Mutations in a nanobody directed at an HMA domain

A helix with small side chains gives a binder little to grip, and charged groups beside it are costly to bury without partners. This is the problem posed by the site on the target, an HMA domain-containing protein. All structures and binding effects described here are computed rather than measured.

Target sequence: MDGHGNTHRTGARPMSTTVFAVDGMSCGHCEKTVSAGLAVLPGVTAVTADAKAGRVTVTGDVDEAGVRAAVDEAGFVLTGRV

Starting nanobody: QVQLVESGGGLVQPGGSLRLSCAASGFSLADLRGYILGWFRQAPGQGLEAVAAIYTDDGSIYYADSVKGRFTISRDNSKNTLYLQMNSLRAEDTAVYYCAALARRSRGRSVGDDYWGQGTLVTVSS

Modelled complex:
């Protein structure tokens, strides 16, 4: 049984925002798909995807390895941090 | 064929409650393996937030910190429906709420397609 999300955030302040470069997003459903995959990660509070720019903006306290895995699961490629 | 349809959104005052429903057709929620069944929301000009999710492999449940203690995700397999009970609603809960069944990829394989509902608007305003 694996039910433990990361719930250890203690701050009441807005989290930091990180922009990642993501390859393979064409449009249509791509933005919602990648956003949902990242949104369920521990520490993430919001995700905005811009398929035209090849960028994904993540609000929250995130681990790049976790982001890479989630982007891969969504069917895309994390190419770096902006 | 396959469809998720949300309902139950509307206008409610702060402190109020709503129950969202997500009816699946064309497939059985109880038969999904390797999926995340979830509610996501997006306010105007904001990014997508995962609100609550059930992992079908082990039944574990995720809640966003912003909704813990106030929202409850559940499902009723006999009605093929996913629910979100929203209590103690606040203005910041105003958003379009989406139901989704998202296939996880494991060992280089996807176990199926992703499905999204069309969204239902929840407005919390005095």
């Amino acid at each position: 049984m694996d039910g433990h999300g990361n719930t250890h955030r203690t701050g009441a302040r807005p989290m930091s925002t990180t922009v990642f470069a993501v390859d393979g997003m064409s449009c249509g459903h791509c933005e919602k798909t990648v956003s949902a995959g990242l949104a369920v990660l521990p520490g993430v509070t919001a995700v905005t995807a811009d398929a035209k720019a090849g960028r994904v903006t993540v609000t929250g306290d995130v681990d790049e390895a976790g982001v890479r895995a989630a982007v891969d699961e969504a069917g895309f490629v994390l190419t770096g941090r902006v | 064929q396959v469809q998720l349809v949300e309902s139950g959104g509307g206008l409610v005052q702060p402190g109020g409650s709503l129950r969202l429903s997500c009816a699946a057709s064309g497939f059985s929620l109880a038969d999904l393996r390797g999926y995340i069944l979830g509610w996501f929301r997006q306010a105007p000009g904001q990014g997508l937030e995962a609100v609550a999710a059930i992992y079908t492999d082990d039944g574990s449940i995720y809640y966003a910190d912003s909704v813990k203690g106030r929202f409850t995700i559940s499902r009723d397999n006999s009605k093929n429906t996913l629910y979100l009970q929203m209590n103690s609603l606040r203005a910041e809960d105003t958003a379009v709420y989406y139901c989704a069944a998202l296939a996880r990829r494991s060992r280089g394989r996807s176990v199926g397609d992703d499905y999204w509902g069309q969204g239902t608007l929840v407005t919390v305003s005095s």

Numbering is sequential along each chain and follows no antibody scheme. The starting binder, the first running best, docks mainly through its framework. Its Phe40, Leu48 and Ala50 together cover target Ser35, Ala36, Ala39 and Val40, and its Trp116 lies against target Lys32 and Ala36. In the CDR3 loop, Arg105 meets target Glu73. All mutations are in the binder.

Trial 1 makes Asp58Tyr+Ser60His in CDR2, where neither original residue keeps contact with the target. The pair weakens the predicted interaction. The new side chains also find no partner. Binder Tyr98 gains target Lys32 while binder Ala50 loses target Val40, suggesting an indirect effect on packing.

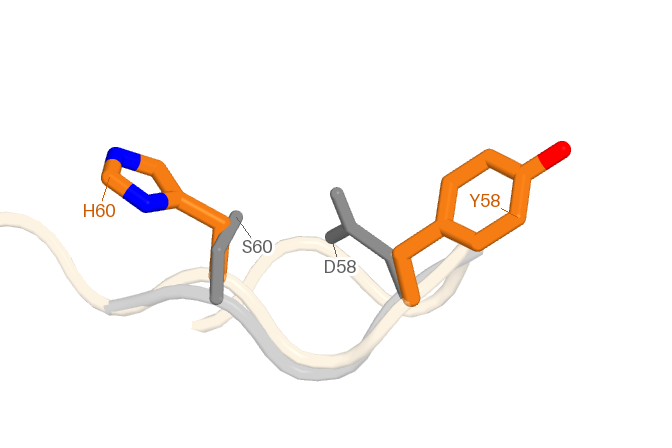
Asp58Tyr+Ser60His is shown with the old binder overlaid on the new pose, old side chains gray and new ones orange; target residues, blue in other close-ups, are too distant to draw. The close-ups each come from a single predicted structure, whose polar contacts are dashed; the description keeps to bonds found in a majority of the models.

Trial 2 combines Ile36Phe+Asp58Tyr, at CDR1 and CDR2 positions without stable target contacts. Predicted affinity comes out far behind the running best. No reliable binding pose emerges, so contacts cannot show which added ring is responsible.

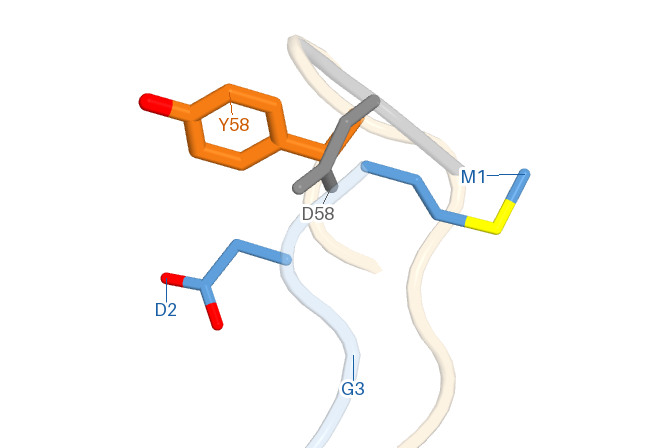
Asp58Tyr is overlaid on the earlier pose, with target Met1, Asp2 and Gly3.

Trial 3 makes Ser60Asn+Tyr62Trp in CDR2. Ser60 has no lasting partner, while Tyr62 grazes target Ala39, Val40 and Val44. Computed affinity decreases sharply, and the binder cannot be placed with confidence. The larger indole may crowd the interface, although it is not tested alone.

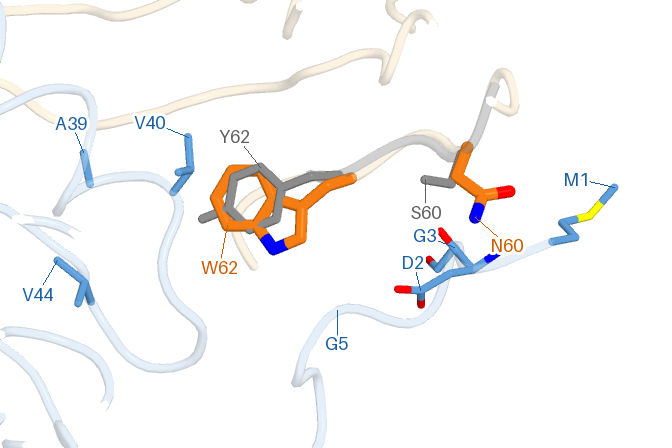
Ser60Asn+Tyr62Trp is overlaid on the earlier pose, with target residues including Ala39, Val40 and Val44.

Trial 4 makes Ile61Val+Asp114Glu. Ile61 in CDR2 holds no target contact, and Asp114 in CDR3 brushes target Thr33. The pair leaves the modelled interaction essentially unchanged. The longer Glu114 rests against target His29 and Thr33 and hydrogen-bonds to the latter, but binder Arg105 leaves target Glu73, perhaps cancelling the benefit.

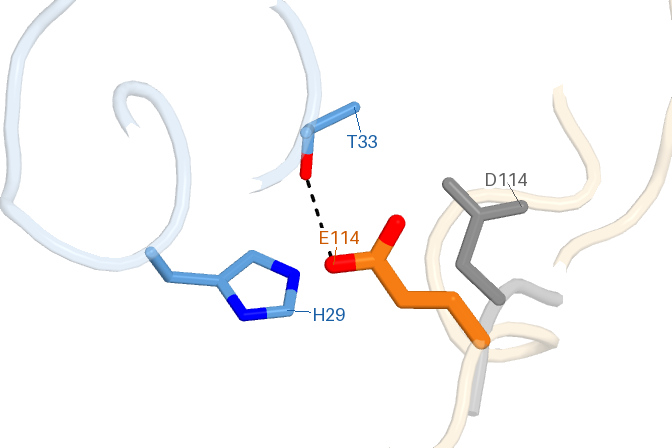
Asp114Glu is shown with target His29 and Thr33.

Trial 5, Tyr55Lys, replaces a CDR2 ring that just reaches target Val40. Predicted affinity falls behind the running best. The lysine packs against Val40, but the pose shifts. Binder Ile36, Tyr98 and Leu102 gain helix contacts, while binder Ala50 loses target Val40 and binder Trp116 loses target Ala36. A charge probably suits this nonpolar patch less well than a ring.

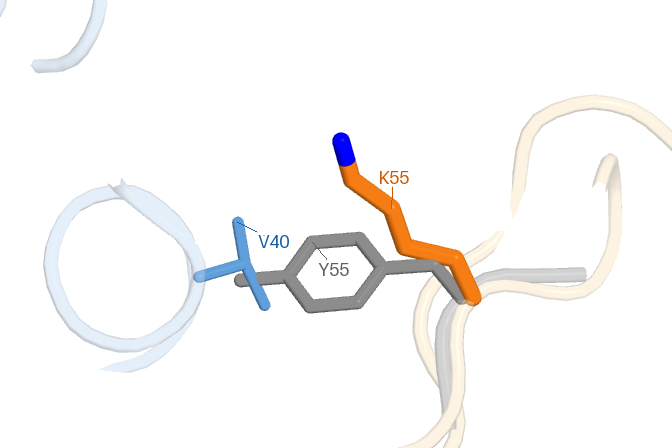
Tyr55Lys is shown with target Val40, the old binder overlaid on the new pose.

Trial 6, Tyr55Arg, replaces the same ring beside target Val40. Modelled affinity is greatly decreased, and no dependable pose results. Together with the lysine result, this suggests that the position tolerates long, positively charged side chains poorly.

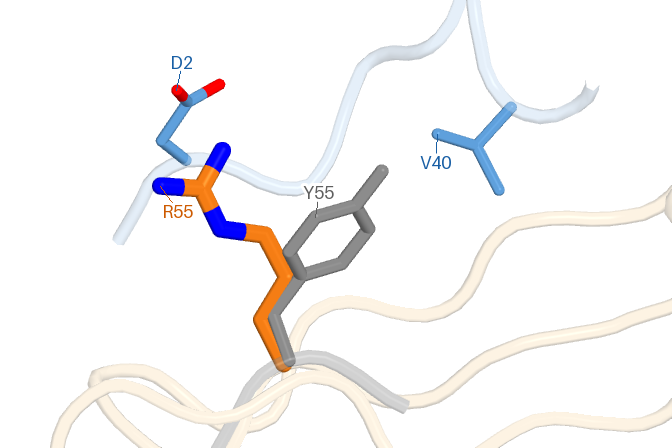
Tyr55Arg is overlaid on the earlier pose, with target Asp2 and Val40.

Trial 7 makes Asp58Gln+Ser60Asn at two CDR2 positions lacking steady partners. These mutations leave the predicted interaction about where it was. Neither amide engages the target, and both probably remain in water.

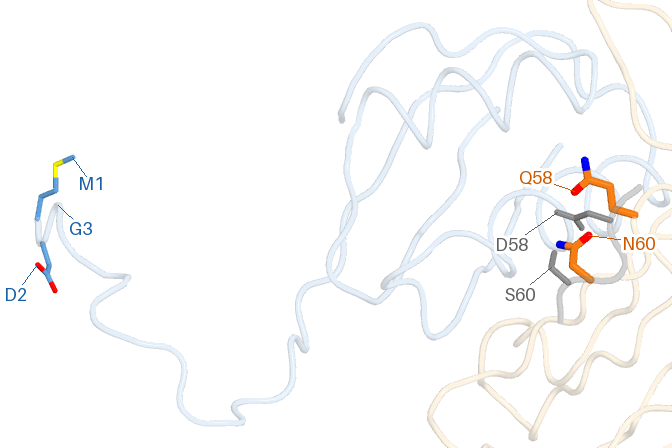
Asp58Gln+Ser60Asn is shown with target Met1, Asp2 and Gly3.

Trial 8 makes Ser60Ala+Leu102Gln, changing the unengaged serine and a CDR3 leucine that skims target Ala36. Computed affinity comes out roughly even with the running best. Gln102 hydrogen-bonds to the backbone of target Thr33, and binder Tyr98 meets target Lys32. The new bond may only repay the cost of stripping water from the amide.

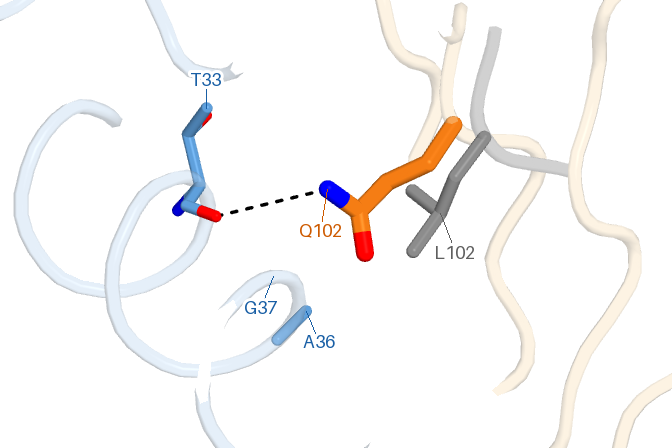
Leu102Gln is shown with target Thr33, Ala36 and Gly37.

Trial 9 makes Asp58Met+Arg105Val. Of the original residues, only Arg105 has a steady partner, target Glu73. Predicted affinity is decreased, and the pose becomes uncertain. Removing a positive charge beside an acidic patch is a plausible cause, but the methionine may contribute.

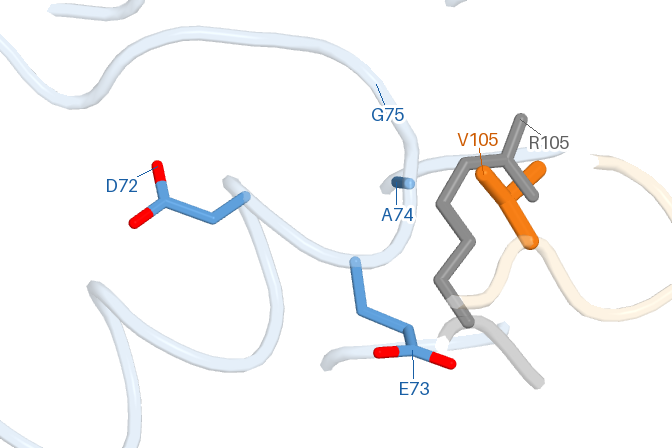
Arg105Val is shown with target Asp72, Glu73, Ala74 and Gly75.

Trial 10, Tyr62Val, removes the ring that lightly touches target Ala39, Val40 and Val44. It has little effect on the predicted interaction. Valine makes no lasting contact, so the ring appears dispensable in this design.

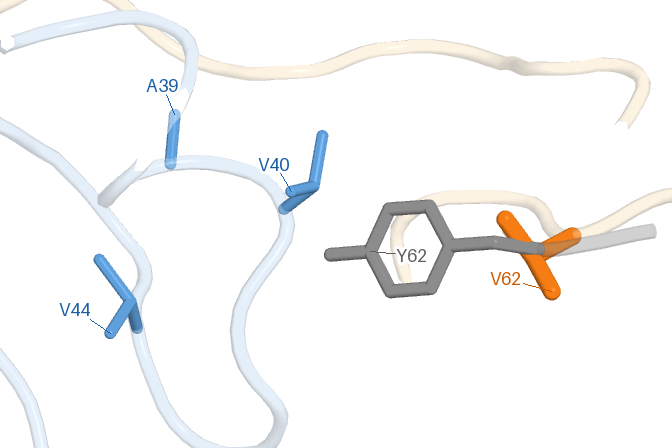
Tyr62Val is shown with target Ala39, Val40 and Val44.

Trial 11 makes Asp58Ser+Arg107Ser, removing opposite charges in CDR2 and CDR3 that have no stable target partners. Modelled affinity comes out about level with the running best. Neither serine engages the target, consistent with positions outside the interface.

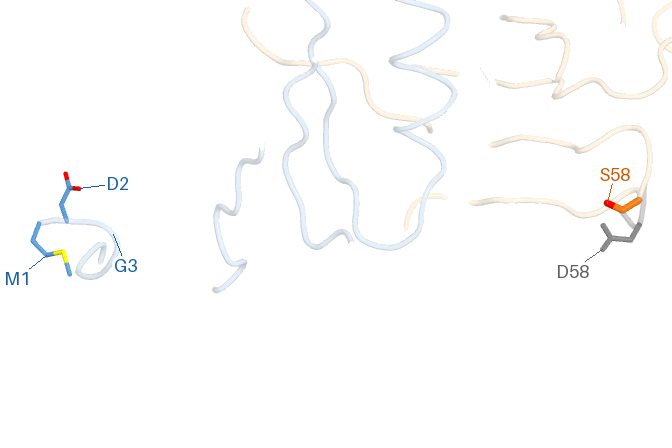
Asp58Ser is shown with target Met1, Asp2 and Gly3.

Trial 12 makes Ser28Arg+Arg107Ser, in CDR1 and CDR3, again at positions without persistent target contacts. Predicted affinity is increased, and the variant becomes the running best. Neither new residue holds a contact. Binder Tyr98 gains target Lys32, but it also does so in trials that bring no improvement, so the contacts leave this result unexplained.

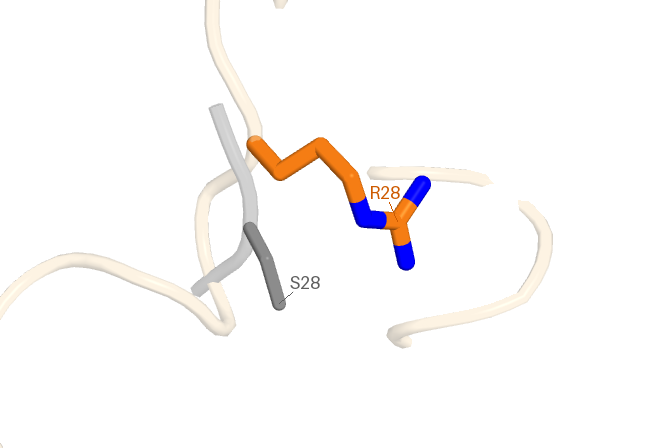
Ser28Arg is shown with no target residue near enough to draw.

Trial 13 adds Leu102Val, shortening the side chain that skims target Ala36. It strengthens the predicted interaction and is carried forward. Val102 settles against Ala36, binder Ile36 reaches target Val40, and binder Asp114 hydrogen-bonds to target Thr33. Binder Tyr98 and Arg105 release target Lys32 and Glu73, respectively. The compact nonpolar side chain may let the helix sit closer in this design.

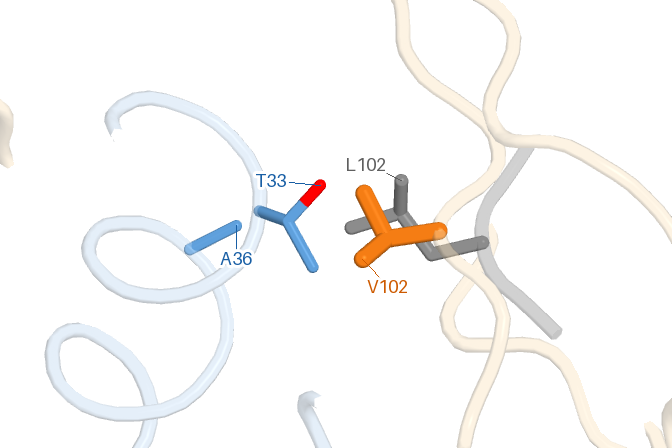
Leu102Val is shown with target Thr33 and Ala36.

Trial 14 makes Tyr55Arg+Asp114Tyr, replacing the ring near target Val40 and the aspartate bonded to target Thr33. Computed affinity comes out far behind the running best. Arg55 lies against target Val40, and Tyr114 packs and hydrogen-bonds with target His29. However, the pose shifts, and despite new packing elsewhere, binder Leu48 loses its backbone hydrogen bond with target Val47 and binder Ala50 loses target Ala39. This displacement probably outweighs the gains. Since Tyr55Arg alone is very unfavorable in trial 6, the role of Tyr114 remains unclear.

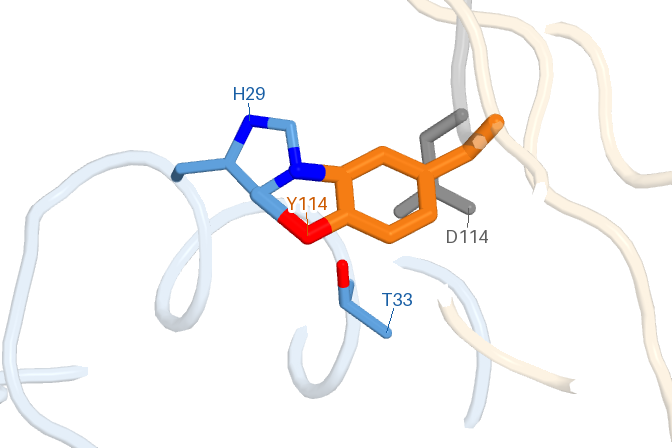
Asp114Tyr is shown with target His29 and Thr33.

Trial 15 makes Val102Leu+Asp114Ser, where the valine rests on target Ala36 and the aspartate bonds to target Thr33. Predicted affinity is increased, giving a new running best. Leu102 keeps the Ala36 contact, Ser114 only grazes Thr33, and binder Ile36 leaves target Val40. Binder Arg105 now forms a salt bridge with target Asp72, hydrogen-bonds to its backbone and packs against target Glu73. This variant differs from that of trial 12 only by Asp114Ser, which therefore accounts for the gain over that design. Removing the carboxylate may free CDR3 to approach the target's acidic patch.

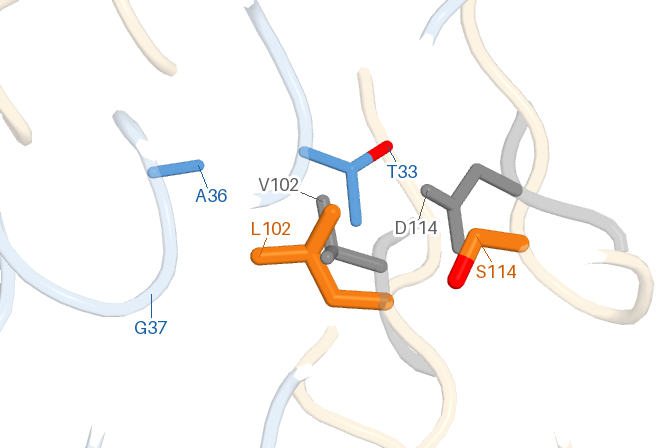
Val102Leu+Asp114Ser is shown with target Thr33, Ala36 and Gly37.

Trial 16, Ser106Tyr, changes a CDR3 serine that hydrogen-bonds to target Glu73 through both backbone and side chain. It weakens the modelled interaction. Tyrosine finds no steady partner, and binder Arg105 loses its backbone bond with Glu73. Binder Leu102 and Val111 also part from target Ala36 and Phe76, respectively. The ring probably cannot fit where serine does and unsettles the loop.

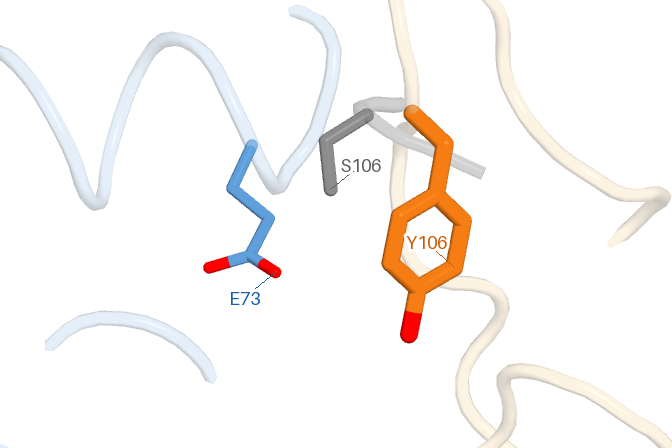
Ser106Tyr is shown with target Glu73.

The best design overall is that of trial 15, which carries Ser28Arg+Arg107Ser+Asp114Ser, with position 102 back to leucine. Its interface is confidently modelled, and its predicted binding is far better than that of the starting nanobody.

Final nanobody: QVQLVESGGGLVQPGGSLRLSCAASGFRLADLRGYILGWFRQAPGQGLEAVAAIYTDDGSIYYADSVKGRFTISRDNSKNTLYLQMNSLRAEDTAVYYCAALARRSSGRSVGDSYWGQGTLVTVSS

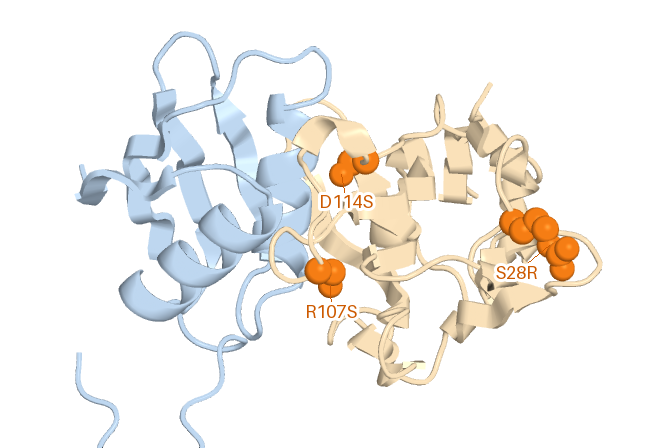
The whole final complex is shown with the target pale blue, the binder pale orange and the side chains that differ from the start as orange spheres.

The predictions favor a binder that offers a nonpolar face to the target helix and a basic, hydrogen-bonding loop to the acidic patch beside it. Binder Phe40, Leu48, Ala50, Tyr62 and Leu102 together cover target Ala36, Ala39 and Val40, with Leu48 also bonding to the backbone of target Val47. Binder Trp116 spans target His29, Lys32, Thr33 and Ala36. The framework residues are never mutated, so their importance is inferred from contacts alone. Binder position 102 suits an aliphatic side chain, with valine preferred alongside Asp114 and leucine serving well alongside Ser114.

At the acidic patch, the favored design pairs binder Arg104 with target Glu73 and binder Arg105 with target Asp72. It keeps a small hydrogen-bonding serine at binder position 106, a nonpolar Val111 against target Phe76, and a small neutral residue at binder position 114. The predictions disfavor lysine or arginine at binder position 55 and tyrosine at 106. Bulkier hydrophobic residues at binder positions 36, 58 and 62, and loss of Arg105, also warrant caution, although that evidence comes only from paired mutations. A new contact is not expected to help if it displaces the framework from the helix.